A binder for this site has to cover hydrophobic side chains and an exposed stretch of helix while accommodating charges of both signs, and it must also contend with a proline-containing tail that ends in tryptophan. The target was a carrier domain-containing protein from Streptomyces, and the binder a 63-residue minibinder with three helices. Nothing was tested at the bench, so all structures and effects on binding here are a model's predictions.

Target sequence: MTDRAETATVTAEGAADGTAPGPDPVEEAARAWWIRVASPDGAPPAPDADFFAVGCTSLQAVMVTGGISEDLDEEVPVRLLLQNSRYGAFVTALRAFLATPDDEATDPGRPAW

Starting binder: SSEDEEDEFVEETAEELAEAVRLMREEGISEDRIKKNLISAAEFLAPNDELARKIYEKVMSLL

Predicted structure:
Amino acid sequence: MTDRAETATVTAEGAADGTAPGPDPVEEAARAWWIRVASPDGAPPAPDADFFAVGCTSLQAVMVTGGISEDLDEEVPVRLLLQNSRYGAFVTALRAFLATPDDEATDPGRPAW
Amino acid sequence: SSEDEEDEFVEETAEELAEAVRLMREEGISEDRIKKNLISAAEFLAPNDELARKIYEKVMSLL
Repeated sequence: MTDRAETATVTAEGAADGTAPGPDPVEEAARAWWIRVASPDGAPPAPDADFFAVGCTSLQAVMVTGGISEDLDEEVPVRLLLQNSRYGAFVTALRAFLATPDDEATDPGRPAW
Repeated sequence: SSEDEEDEFVEETAEELAEAVRLMREEGISEDRIKKNLISAAEFLAPNDELARKIYEKVMSLL
């Protein structure tokens, strides 16, 4: 007695909404310090805003990365901003750096000099 | 002449970084984070390790 009569069940809906993530603490820290240092009007940066095009210098870059480092309790080398000076590129590089536990993501100890 | 250019670079860079250190202290950033950020900046901005060390030492003397 093989009985393969089964009822068709139709439930197929991938309403797989990813979650709109809530506040991302990495981007929140980056945005806050960028605004604090590079945006005197307090306007949030566009993704293509260039940190140096508005007249910021290495001094301001050091302040931004130092502040983010304190807020996140993570090392944030200033080269991330100096080499990725557009806001969106910087946030992307910062997330990638913090997600990667390699020599660049940790305190390397004293410099060789 | 080349040494003079290096000395001017070291002095100018160190003055700028020393001001950044003072501003980071005013913002309440911890000394450990400031030191690591300063070392990272000196290493990136200097063309070699000798000048990076000179910049770091000069910053310390200005603070």

Every mutation was made in the binder, and each step was built on and compared with the baseline, meaning the best design up to that point.

The first step, Glu16 to Gly, was predicted to leave a weaker binder. Glu16 had hydrogen-bonded to target Thr57 and rested against Leu59, and the mutant could not be placed reliably on the target. Glycine has no side chain for either job and tends to loosen helices, so both effects may have contributed.

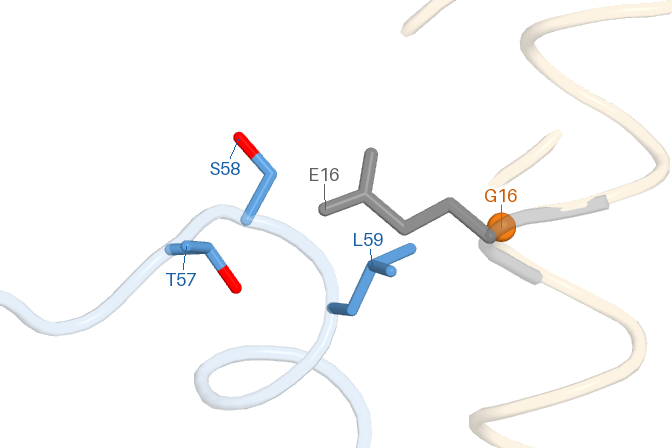
Glu16 to Gly beside target Thr57, Ser58 and Leu59, with the old side chain in gray, the new residue in orange and target residues in blue. The close-ups each come from a single predicted structure, whose polar contacts are dashed; only those that persist from model to model count as bonds in the text.

With Ile29 to Leu, the predicted affinity trailed the baseline's. This loop residue had lain against target Gly66, Gly67 and Glu70, and its replacement gave no convincing complex. The two side chains are isomers, which suggests that shape mattered over this glycine patch.

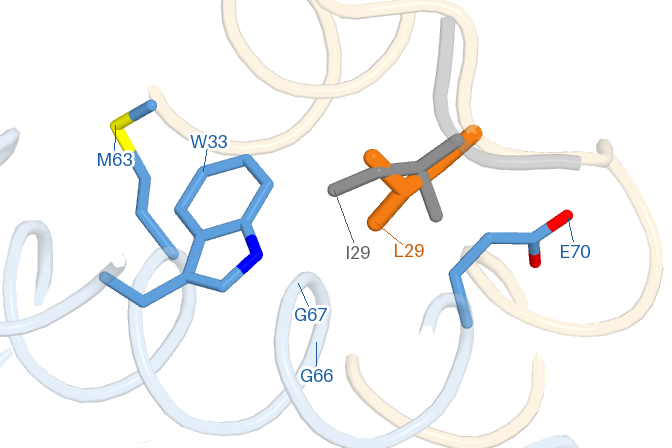
Ile29 to Leu near target Trp33, Gly66, Gly67 and Glu70.

For the variant combining Met24 to Glu, Ser30 to Arg and Phe44 to Trp, computed affinity declined sharply, and the binding mode became uncertain. Met24 had covered target Val62 and Met63, Ser30 had hydrogen-bonded to Glu70, and Phe44 had sat against Arg79, Leu82 and Gln83. A charge on a hydrophobic patch was an obvious suspect, but the three mutations could not be separated.

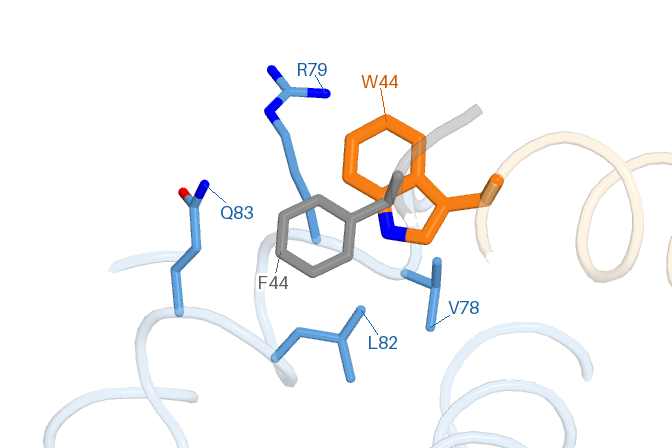
Phe44 to Trp among target Val78, Arg79, Leu82 and Gln83.

The mutant carrying Glu27 to Leu, Phe44 to Tyr and Tyr56 to Phe was expected to bind less avidly than the baseline. It had no dependable pose to inspect. Leucine could not keep Glu27's salt bridge to target Arg36, a plausible cost, while the aromatic swaps altered groups facing target Arg79 and Trp113.

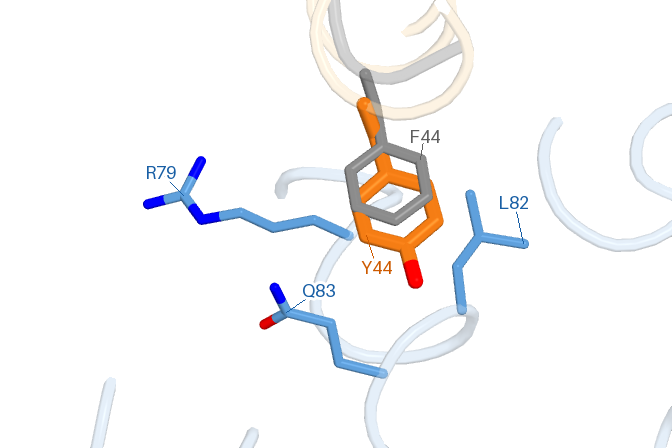
Phe44 to Tyr beside target Arg79, Leu82 and Gln83.

Swapping Leu45 to Ile gave a weaker binder in the model, again without a trustworthy complex. Leu45 had only grazed target Ser58, so its contacts did not explain the loss.

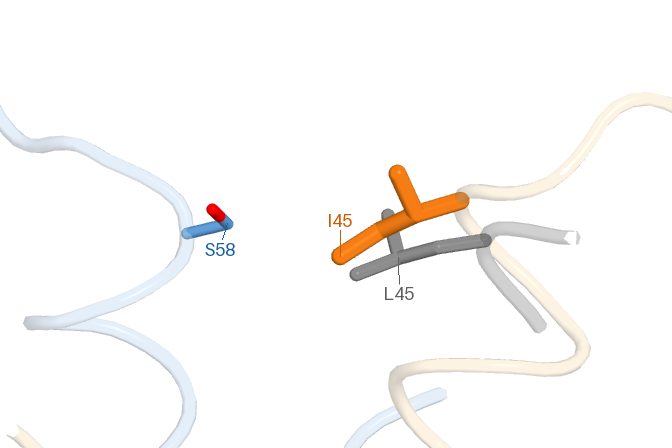
Leu45 to Ile near target Ser58.

The affinity predicted for Arg33 to Thr exceeded the baseline's, and this mutation was kept. Arginine had reached across target Ser69 and Glu70 to a salt bridge with Asp73. Threonine gave up that bridge, stayed against Ser69 and Glu70, touched Gly66 and hydrogen-bonded to Glu70. A short polar group apparently suited this helix face better than a long, flexible ion pair, even though binder Ala20 and Asn37 each lost a contact.

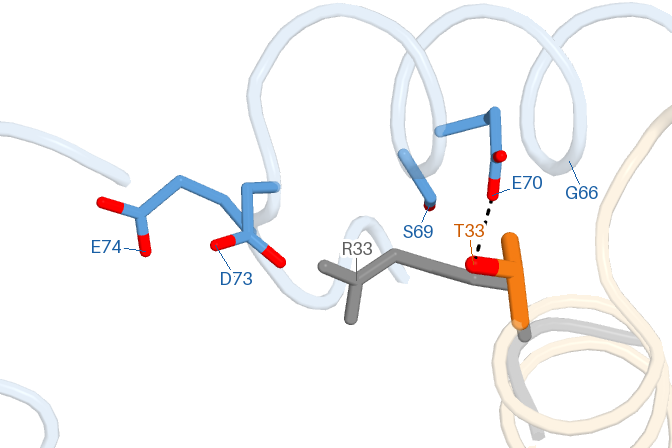
Arg33 to Thr with target Gly66, Ser69, Glu70 and Asp73.

For Lys36 to Phe, Ala41 to Phe and Arg53 to Met together, modelled affinity fell. Residues 36 and 41 had scarcely reached the target, whereas Phe36 now met target Glu75, Val76 and Pro77, and Phe41 met Ser58, Val62, Val78 and Leu82. Met53 stayed on Trp113. Binder Ala20 shifted from target Val62 to Leu59, so the rings may have disturbed the fit, but the extra contact did not translate into a predicted gain.

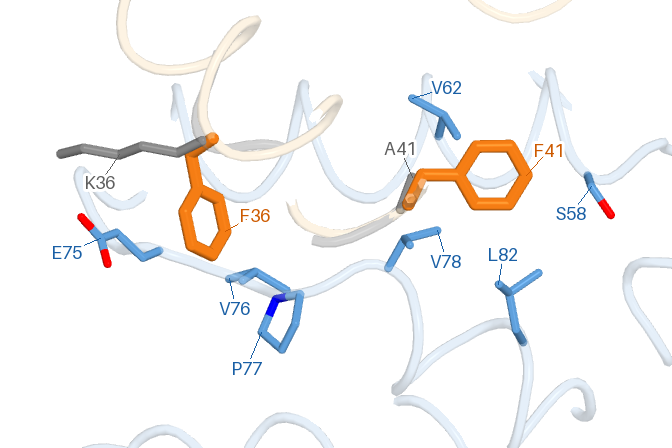
Lys36 to Phe and Ala41 to Phe against target Ser58, Val62, Glu75, Pro77, Val78 and Leu82.

The mutant with Ser40 to Asp, Phe44 to Tyr and Arg53 to Tyr was expected to bind more avidly, and it became the baseline. Asp40 kept serine's contact with target Pro77 and its hydrogen bond to the Val78 backbone, where a carboxylate could be a good acceptor. Tyr44 retained target Arg79 and Leu82, added Val78 and hydrogen-bonded to Gln83, while Tyr53 stayed on Trp113. Binder Lys36 also gained a salt bridge to target Glu75. No single mutation could be credited, though Tyr44 had evidently been no barrier in this company.

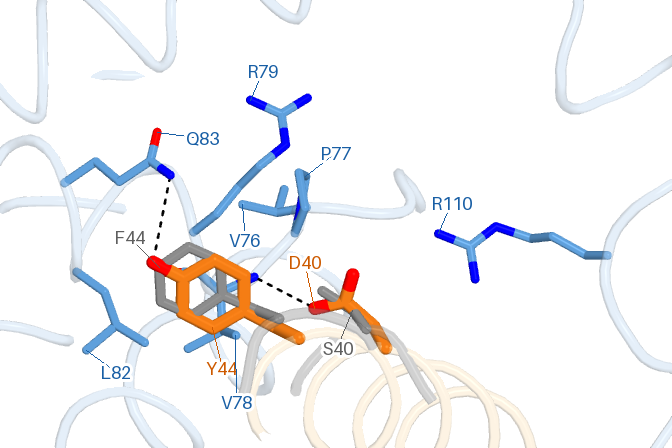
Ser40 to Asp and Phe44 to Tyr near target Pro77, Val78, Arg79, Leu82 and Gln83.

Introducing Leu17 to Tyr, Glu27 to Lys and Ala42 to Ile was predicted to leave a much weaker binder, with no credible pose. Lys27 put a positive charge where glutamate had paired with target Arg36, making repulsion likely. The other mutations enlarged residues that had only brushed target Val62 and Trp113, and might have caused crowding.

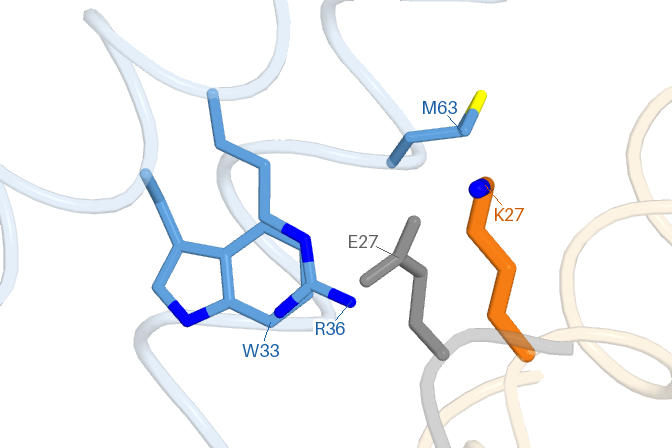
Glu27 to Lys beside target Trp33, Arg36 and Met63.

With Leu17 to Ile, Ile29 to Glu and Ser30 to Ala, computed affinity lagged far behind the baseline's, and the model could not settle on a complex. Ile29 had been nestled against target Trp33, Gly67 and Glu70, so Glu29 would bring two acids together. Ala30 also lacked the hydroxyl that had bonded to Glu70. Either seemed a likelier cause than the marginal contact at position 17.

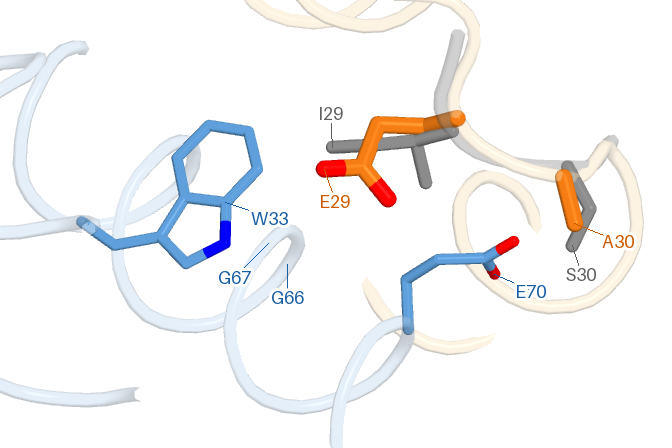
Ile29 to Glu and Ser30 to Ala, laid onto the baseline's pose, near target Trp33, Gly66, Gly67 and Glu70.

For the variant with Ile39 to Arg, Glu43 to Ser and Tyr53 back to Arg, predicted affinity improved, and all three were carried forward. Arg39 lay against target Trp113 as isoleucine had, and added a hydrogen bond to its backbone. Ser43 touched target Pro111 instead of Trp113, Arg53 stayed on Trp113, and binder Asp49 joined it there. Since Trp113 ends the chain, adding positive charge and removing an acid may have suited its terminal carboxylate.

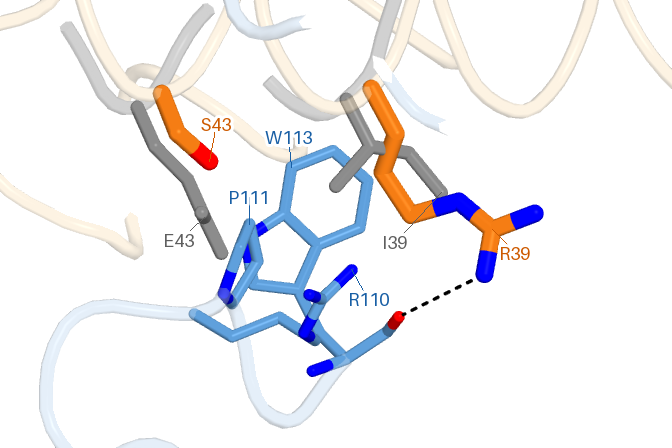
Ile39 to Arg and Glu43 to Ser with target Arg110, Pro111 and Trp113.

The mutant with Ile29 to Leu, Arg39 to Ile and Tyr56 to Phe was expected to bind less tightly than the baseline. Leu29 kept isoleucine's partners and added target Gly66, and Phe56 remained on Trp113. Ile39 touched target Pro111 and Trp113 but lost the backbone hydrogen bond. That fitted a useful role for Arg39, although Leu29 had already been unfavorable on its own.

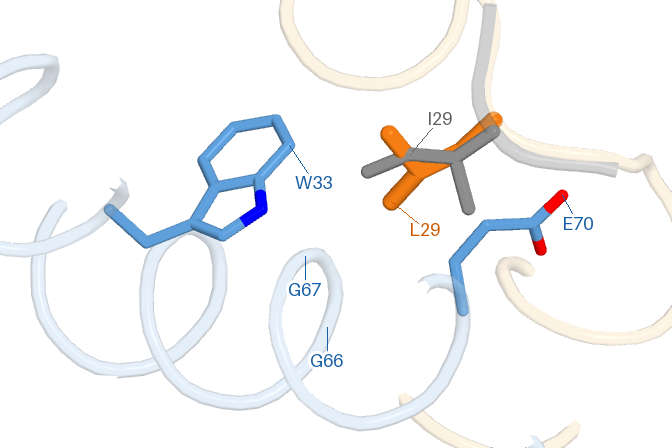
Ile29 to Leu beside target Trp33, Gly66, Gly67 and Glu70.

Swapping Lys36 to His, Arg39 to Trp and Arg53 to Asn produced a far weaker binder in the model. His36 held target Glu75 by a hydrogen bond instead of a salt bridge, and neither Trp39 nor Asn53 kept a stable contact. Binder Thr33 also lost its packing against target Ser69 and Glu70, so the damage seemed to spread beyond the hold on the tail.

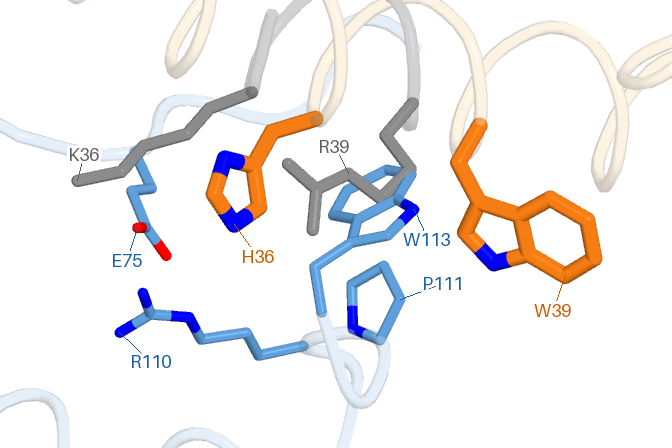
Lys36 to His and Arg39 to Trp near target Glu75, Pro111 and Trp113.

The affinity computed for Ala20 to Arg, Glu27 to Lys and Arg53 to Lys fell well short of the baseline's, and no reliable pose emerged. Ala20 had fitted against target Leu59 and Val62, an unpromising place for a long, charged side chain. Lys27 again removed the partner of target Arg36. The change beside Trp113 was milder, but was not tested alone.

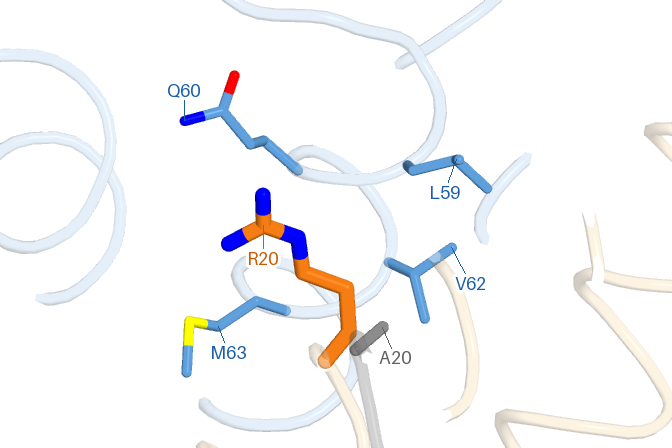
Ala20 to Arg among target Leu59, Gln60, Val62 and Met63.

For Ile29 to Asn, Ser30 to Arg and Asn37 to Leu, predicted affinity dropped steeply, leaving the binder's placement uncertain. These mutations made the hydrophobic loop residue polar, replaced the small serine bonded to target Glu70, and removed the amide that had hydrogen-bonded to target Thr65. Arginine's charge might have suited Glu70, but it did not rescue the combination.

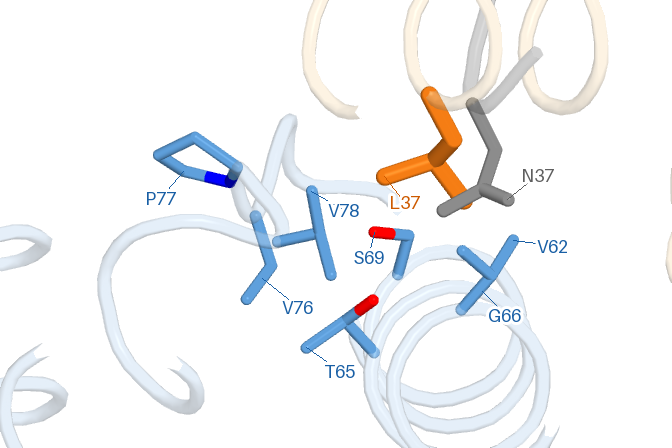
Asn37 to Leu near target Val62, Thr65, Gly66 and Ser69.

The Asp49 to Pro mutant was expected to bind about as well as the baseline, which stayed in place. Asp49 had rested against target Trp113 and proline hardly reached it, suggesting that this contact contributed little.

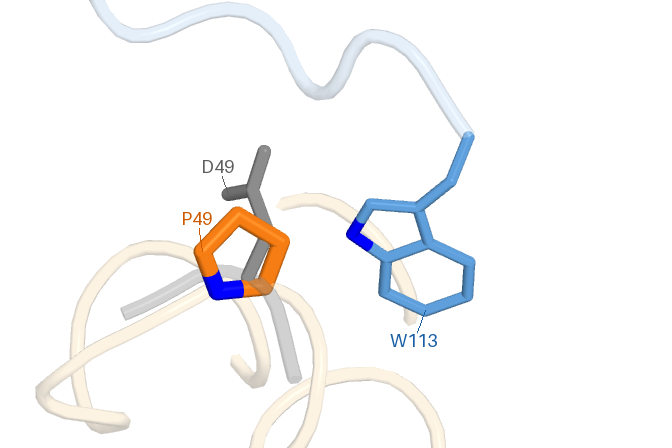
Asp49 to Pro beside target Trp113.

The best design overall therefore carried Arg33 to Thr, Ile39 to Arg, Ser40 to Asp, Glu43 to Ser and Phe44 to Tyr, with Arg53 restored. It was predicted to bind far better than the starting design, through a confidently modelled interface.

Final binder: SSEDEEDEFVEETAEELAEAVRLMREEGISEDTIKKNLRDAASYLAPNDELARKIYEKVMSLL

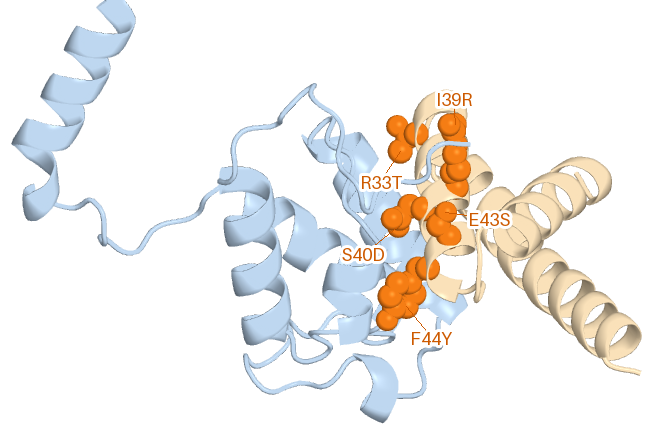
The whole final complex, with the target in pale blue, the binder in pale orange and side chains that differ from the start as orange spheres.

Along the binder's first helix, the predictions favored a small Ala20 and hydrophobic Leu23 and Met24 over target Leu59, Val62 and Met63, with an acid at 27 for target Arg36. The loop and the start of the second helix did best with Ile29 over the glycine patch and short, polar Ser30, Thr33 and Asn37 bonding to target Glu70 and Thr65. Farther along, the preferred design had Lys36 paired with target Glu75, Asp40 on the Val78 backbone and Tyr44 against Val78, Arg79 and Leu82. Binder Arg39, Arg53 and Tyr56 surrounded target Trp113, with little Ser43 beside Pro111.

The predictions argued against glycine at 16, isoleucine at 45 and even leucine at 29. With less certainty, because these mutations came in groups, they also disfavored charges on the hydrophobic patch, loss of the acid at 27 or the serine at 30, and bulky rings at 36, 39 and 41.